# Recognizing the strand edges of MecA 2

Adapter protein MecA 2, from Eubacteriales, posed a mixed chemical problem. Its exposed strand edges offered backbone hydrogen bonds, but the side chains around them ranged from greasy leucines to charged lysines and arginines. A minibinder of 94 residues had to accommodate both kinds of surface.

Target sequence, possibly a single domain: MTLGRSFPKPKKWGCCHLKIELCGEDRLRITLNQADLEQLSISFEELDYGRMETRRIIWELLDEANRRTGFDSSKGKLLIEAMPLLDGGCVLYFTILPREYDQKNRPKKLHLRRLGGPYVYEFQGADELMSVCSRLSREYPDAIPKSTVYQMDHSYRLVIYTREDTCKTCAPLLSEYGSPAGEGSAAAAFAAEHGKMLAEGDAVSQIGRHLS

Starting binder: QEVSEGVKVRAYVDRNDDDPDNDSITVIFEVVKDEGEDDEEYELVDDDDDDDDSVTVSAAILEQMLSLLKLILKLLGVSPKSVSVKVKVKVDDQ

Predicted structure:
Amino acid sequence: MTLGRSFPKPKKWGCCHLKIELCGEDRLRITLNQADLEQLSISFEELDYGRMETRRIIWELLDEANRRTGFDSSKGKLLIEAMPLLDGGCVLYFTILPREYDQKNRPKKLHLRRLGGPYVYEFQGADELMSVCSRLSREYPDAIPKSTVYQMDHSYRLVIYTREDTCKTCAPLLSEYGSPAGEGSAAAAFAAEHGKMLAEGDAVSQIGRHLS
Amino acid sequence: QEVSEGVKVRAYVDRNDDDPDNDSITVIFEVVKDEGEDDEEYELVDDDDDDDDSVTVSAAILEQMLSLLKLILKLLGVSPKSVSVKVKVKVDDQ
Repeated sequence: MTLGRSFPKPKKWGCCHLKIELCGEDRLRITLNQADLEQLSISFEELDYGRMETRRIIWELLDEANRRTGFDSSKGKLLIEAMPLLDGGCVLYFTILPREYDQKNRPKKLHLRRLGGPYVYEFQGADELMSVCSRLSREYPDAIPKSTVYQMDHSYRLVIYTREDTCKTCAPLLSEYGSPAGEGSAAAAFAAEHGKMLAEGDAVSQIGRHLS
Repeated sequence: QEVSEGVKVRAYVDRNDDDPDNDSITVIFEVVKDEGEDDEEYELVDDDDDDDDSVTVSAAILEQMLSLLKLILKLLGVSPKSVSVKVKVKVDDQ
């Protein structure tokens, strides 16, 4: 174990029980439990009463770390990584990167789109399942962003999420080979609980490729 | 204790020594493939027509992403008009 040295929290963090560790010269680890996250929210509200001179609590923490350990965030760019913990807390890492560092991935403008579904269809045999997946992949390649196939006792169930209304676009094709077996999380959960997952994520495309 | 495997966030902070209210922050989310099936699934859609790296996420993962973003912004003590936030979603395909 090569964890760094702990040091006392700054006074402005008050009653927080956070754990602060230096992990080598350029990396700082802070562990926050759920209570710390709640307390931190209250403390940060006090910082908004001033003008543009409102102090940044994290920069004061980093200055204190520099005074005690030599962790000098002014030497370069600051990378903050945050990961939730299973107990409701969070672990944070602060890393000093070279000033000339470029992120390797280009930022994108992203939009959120809610999908239709889940819709569940049942097929009596593998031939019907493979045929419908092949046709969906060929005729509507962008209609089903997420799909999962479960093997049931005597049938197969396909759970799909759609960009378009399945009744209006994909439902006639699905009904040529199988039949509706419910919709919504209860129907999907039944298939997951009682069936065996054969393909997930992009099952329609995965299975459809076998026939092309 | 143990880290949740659902989402991780990286925030790259480029401090503006001449204008501290104008720091540049780039936020990148790394999302582990969602194996569950929820009533609410979302697609993160790129404005670029030729891009096929869209990602589906559950409402639970989306909530985690937003909570982590809020935490980082509060820790930095920045106001929305002093921050340039960019969001990327990466599916670990190893």

All complexes described here were computer models, and the binding outcomes were predicted from them rather than measured.

## 1. K74->L

The first change was K74->L, and predicted affinity was roughly maintained. In the binder's helix, lysine had rested against target F44, while leucine also reached L40 and L47. That greasy patch suited leucine, but losses elsewhere, including the salt bridge from binder D23 to target R56, may have offset the gain. The starting design remained the current lead.

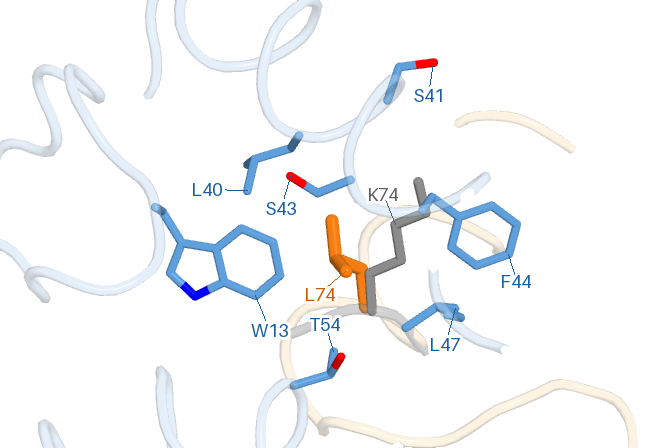
K74->L near target L40, F44 and L47, with the old side chain gray, the new one orange and target residues blue. The close-ups each come from a single predicted structure, whose polar contacts are dashed; the text goes by what most predictions agree on, which may be fewer bonds.

## 2. E43->D

E43->D left the design a weaker binder in the model. From the binder's third strand, glutamate had paired its backbone with target R113, formed a salt bridge with R163 and lain against L115 and P145. Aspartate added a salt bridge to R113 but lost P145, as did binder T56. Reach therefore seemed to matter as well as charge, and glutamate stayed.

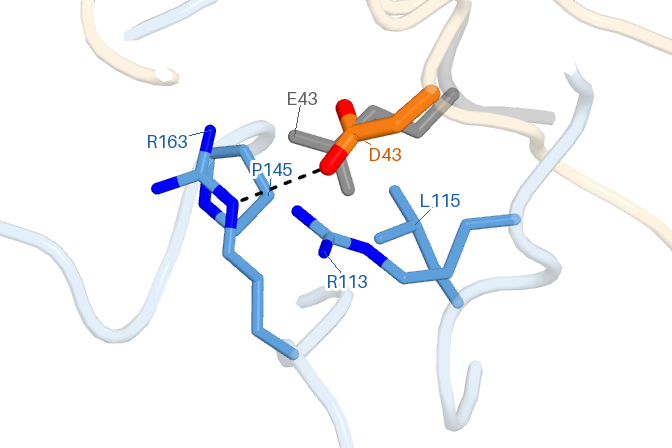
E43->D among target R113, L115, P145 and R163.

## 3. E41->V

Binding was computed for E41->V, which neither clearly helped nor hurt. Valine kept this third-strand position's backbone bond to target L115 and its contact with Y161, but gave up the packing and salt bridge with K146. That ion pair appeared dispensable in this mutant, which was not carried forward.

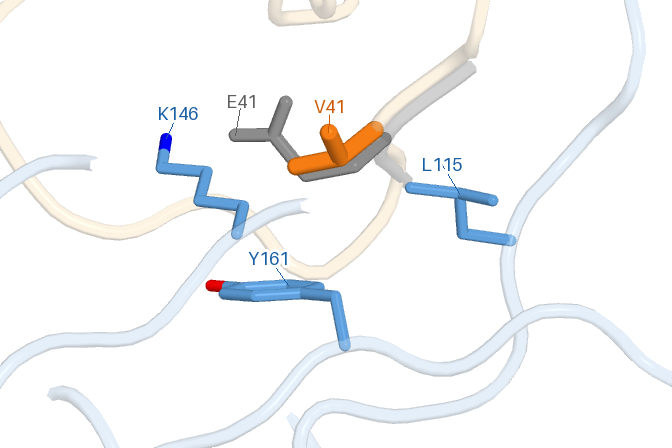
E41->V beside target L115, K146 and Y161.

## 4. D14->S

With D14->S installed, the design was predicted to be a far inferior binder. The aspartate, in the binder's first strand, had only grazed target K77, and the mutant yielded no reliable pose. Losing an acid beside a lysine may have mattered, but so faint a contact did not explain so large an effect. Aspartate was retained.

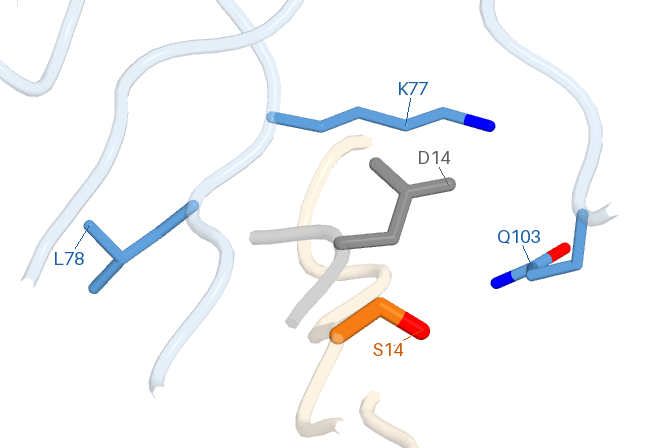
D14->S, laid onto the earlier design's pose, near target K77, L78 and Q103.

## 5. V7->W

When V7->W was applied, modelled binding weakened sharply. Valine in the binder's first strand had brushed target M83 and P84. The mutant could not be placed with confidence, so crowding by the bulky indole was only a plausible explanation. The change was discarded.

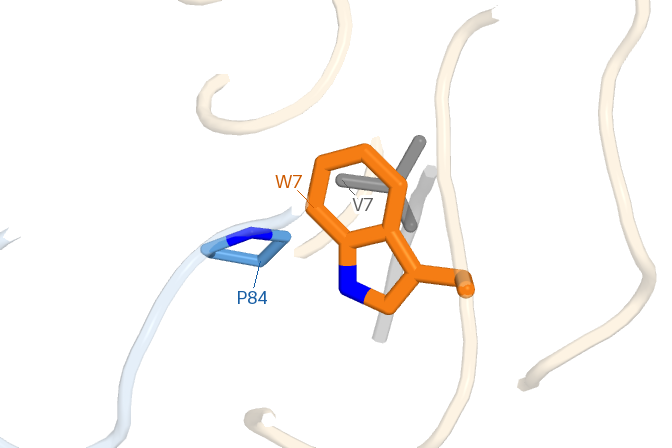
V7->W beside target P84.

## 6. K86->R

The K86->R mutant was predicted to bind about as well as the current lead. The lysine, in a binder loop, had scarcely met target P107, and arginine lay near the like-charged K108. Neither base found a complementary partner, and lysine stayed.

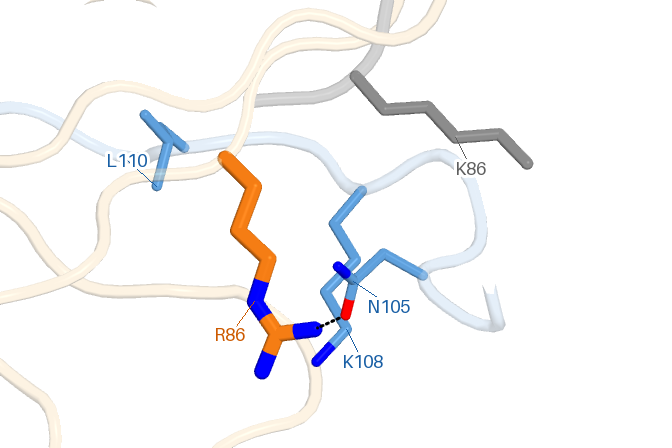
K86->R, with the old binder laid onto the new pose, near target N105, K108 and L110.

## 7. R15->S

Next came R15->S, and predicted affinity worsened. Arginine had extended from a binder loop onto target W59, whereas serine made no lasting contact. Binder P20 and D23 also lost their bonds to target R56. A long cationic side chain suits an aromatic face and may have steadied the whole loop, so the current lead kept the better-ranked residue.

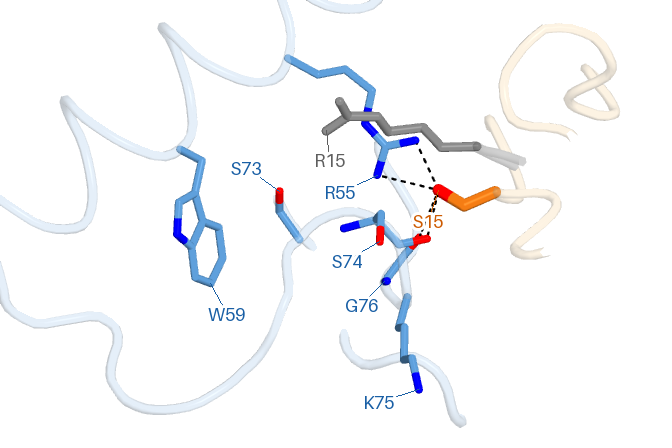
R15->S near target R55, W59, S73 and S74.

## 8. L71->G

L71->G made the design a much weaker binder by prediction. Leucine in the binder's helix had nestled against target L37 and C90, and no trustworthy pose emerged without it. Glycine removes hydrophobic surface and tends to loosen helices, so either effect could have contributed. Leucine was kept.

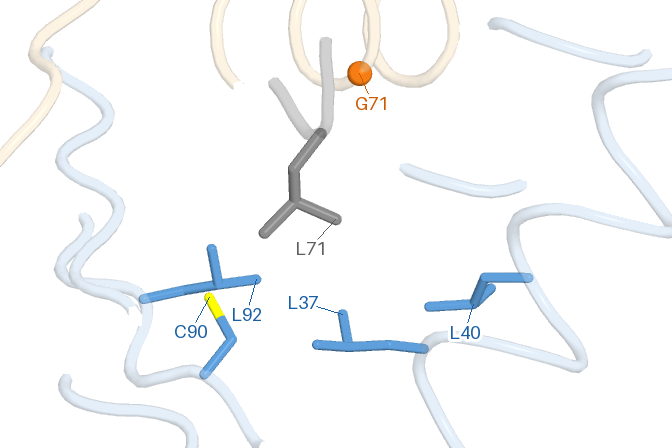
L71->G near target L37, L40, C90 and L92.

## 9. Q1->E

Evaluation of Q1->E showed little effect on predicted binding. The binder's terminal glutamine had skimmed target L85 and D87, and glutamate skimmed only D87. Such loose contact probably made the added charge unimportant. The current lead stood.

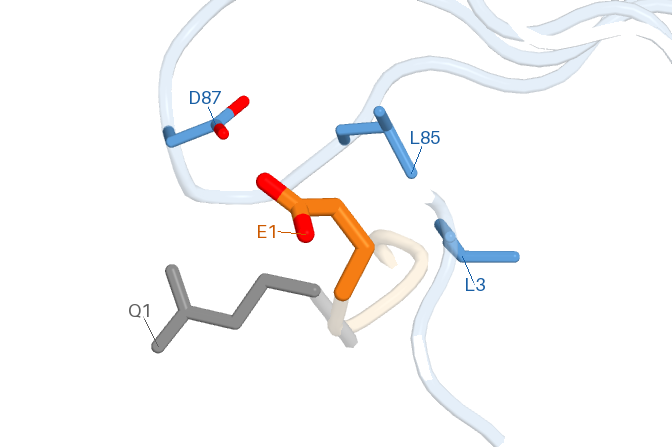
Q1->E near target L3, L85 and D87.

## 10. F29->P

With F29->P in place, the model gave a superior binder. Neither residue at this position in the binder's second strand made steady contact with the target. Elsewhere, binder V7, D14 and Y42 settled against target P84, K77 and R113, respectively, while V13 and L76 left I80. Proline restricts the backbone and may have shifted the fold, though the contacts did not establish a cause. This mutant became the current lead.

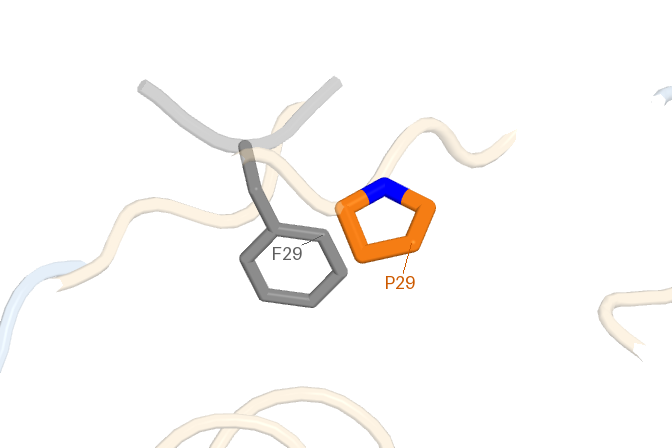
F29->P, with no target residue close enough to be drawn.

## 11. E41->D

Applying E41->D weakened the computed association. Aspartate preserved the salt bridge to target K146 but lost the backbone bond to L115 and the packing against Y161, both of which valine had kept. In the adjoining binder loop, G36 lost its hydrogen bond to target K146, and E37 its bonds to T148 and Y150. Charge alone apparently could not hold this segment in place, and the change was dropped.

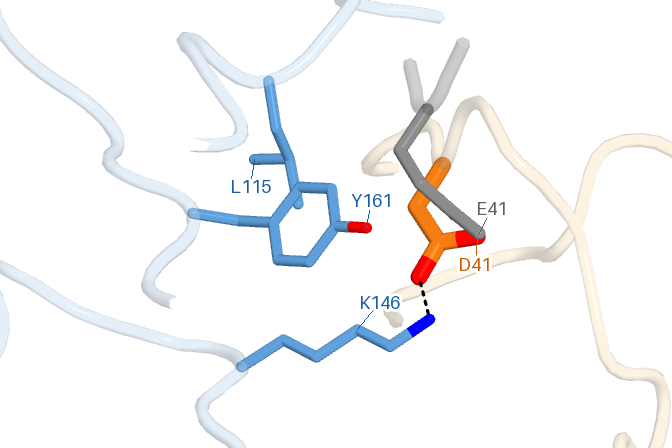
E41->D beside target L115, K146 and Y161.

## 12. Q64->L

The Q64->L mutant was expected to bind about as avidly as the current lead. Leucine in the binder's helix lay against target P84, which glutamine had hardly reached. Although chemically compatible, this added nonpolar contact seemed to be worth little, and glutamine stayed.

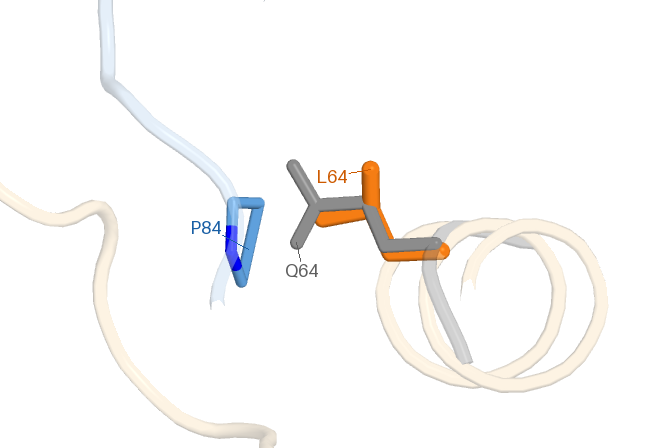
Q64->L beside target P84.

## 13. D34->N

For D34->N, predicted affinity improved. Both residues, in a binder loop, made only glancing contact with target K146. Binder L44 and Q64 gained packing against target L110 and P84, while binder L75 and V87 lost I58 and L110. Removing a charge from this very acidic loop may have eased internal repulsion, but the local contacts offered no explanation. The mutant became the current lead, carrying P29 with it.

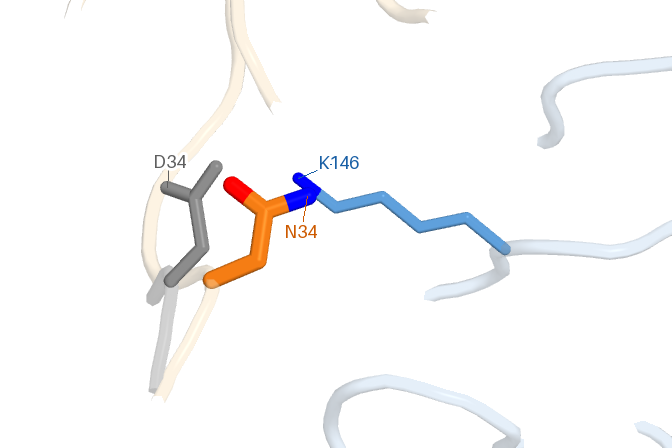
D34->N beside target K146.

## 14. V45->I

V45->I left an about equally good binder in the model. Both residues, in the binder's third strand, paired their backbones with target H111 and packed against it, and isoleucine also reached R113. Either beta-branched side chain evidently suited the strand, and valine was retained.

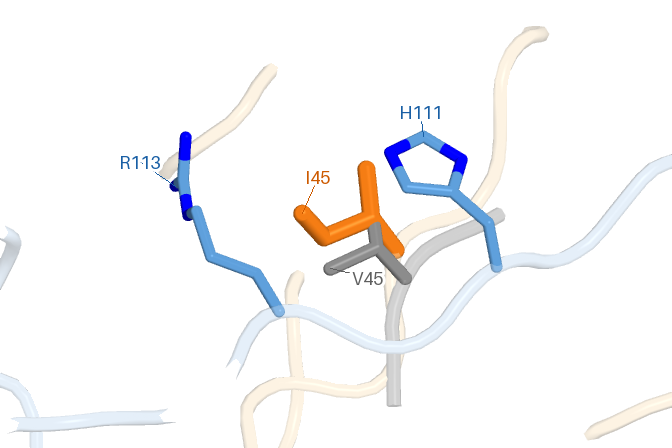
V45->I beside target H111 and R113.

## 15. E41->L

Binding was computed for E41->L, which hurt it. Leucine kept the backbone bond to target L115 and the packing against K146 and Y161, but lost the salt bridge. Elsewhere, binder T26 parted from target Q103. Because valine had been tolerated in the starting design, lost charge alone was an incomplete explanation. Valine's stronger preference for strands, or the different background, may have mattered. Glutamate stayed.

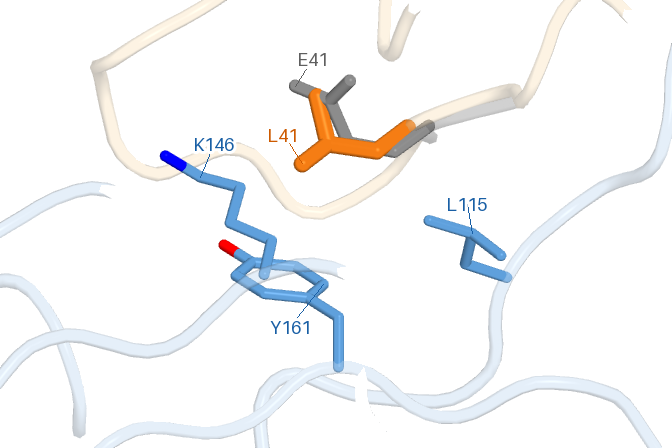
E41->L beside target L115, K146 and Y161.

## The resulting design

The best design combined F29->P and D34->N. It was predicted to bind far better than the starting design, with a confidently modelled interface.

Final binder: QEVSEGVKVRAYVDRNDDDPDNDSITVIPEVVKNEGEDDEEYELVDDDDDDDDSVTVSAAILEQMLSLLKLILKLLGVSPKSVSVKVKVKVDDQ

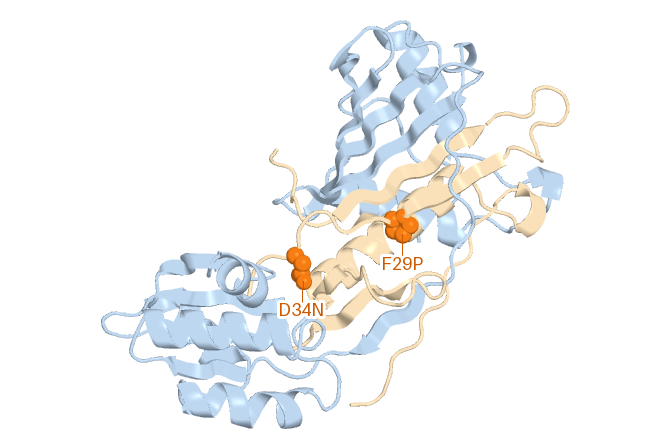
The whole final complex, with the target pale blue, the binder pale orange and the side chains changed from the start as orange spheres.

## What the target wanted

The predictions favored a binder that paired with both strand edges: V9, A11 and V13 along target A82, I80 and L78, and E41, E43 and V45 along target L115, R113 and H111. Its helix supplied hydrophobic side chains, notably L71 against target L37, with the untested L68 and L75 near target A82 and L40.

Side-chain preferences were specific. The models favored glutamate at binder position 43, reaching target R163 and P145, aspartate at 14 beside target K77, arginine at 15 over target W59, and the compact valine at 7 beside target P84. Position 41 accepted glutamate or valine, but fared worse with aspartate or leucine.

The changes to avoid, by prediction, were shortening binder E43, D14 or R15, stripping the side chain from L71, and placing tryptophan at 7. Extra nonpolar contact at 45, 64 or 74 brought no clear benefit. Both predicted gains came from positions with little or no target contact, P29 and N34, suggesting that the binder's own conformation deserved as much attention as its binding face.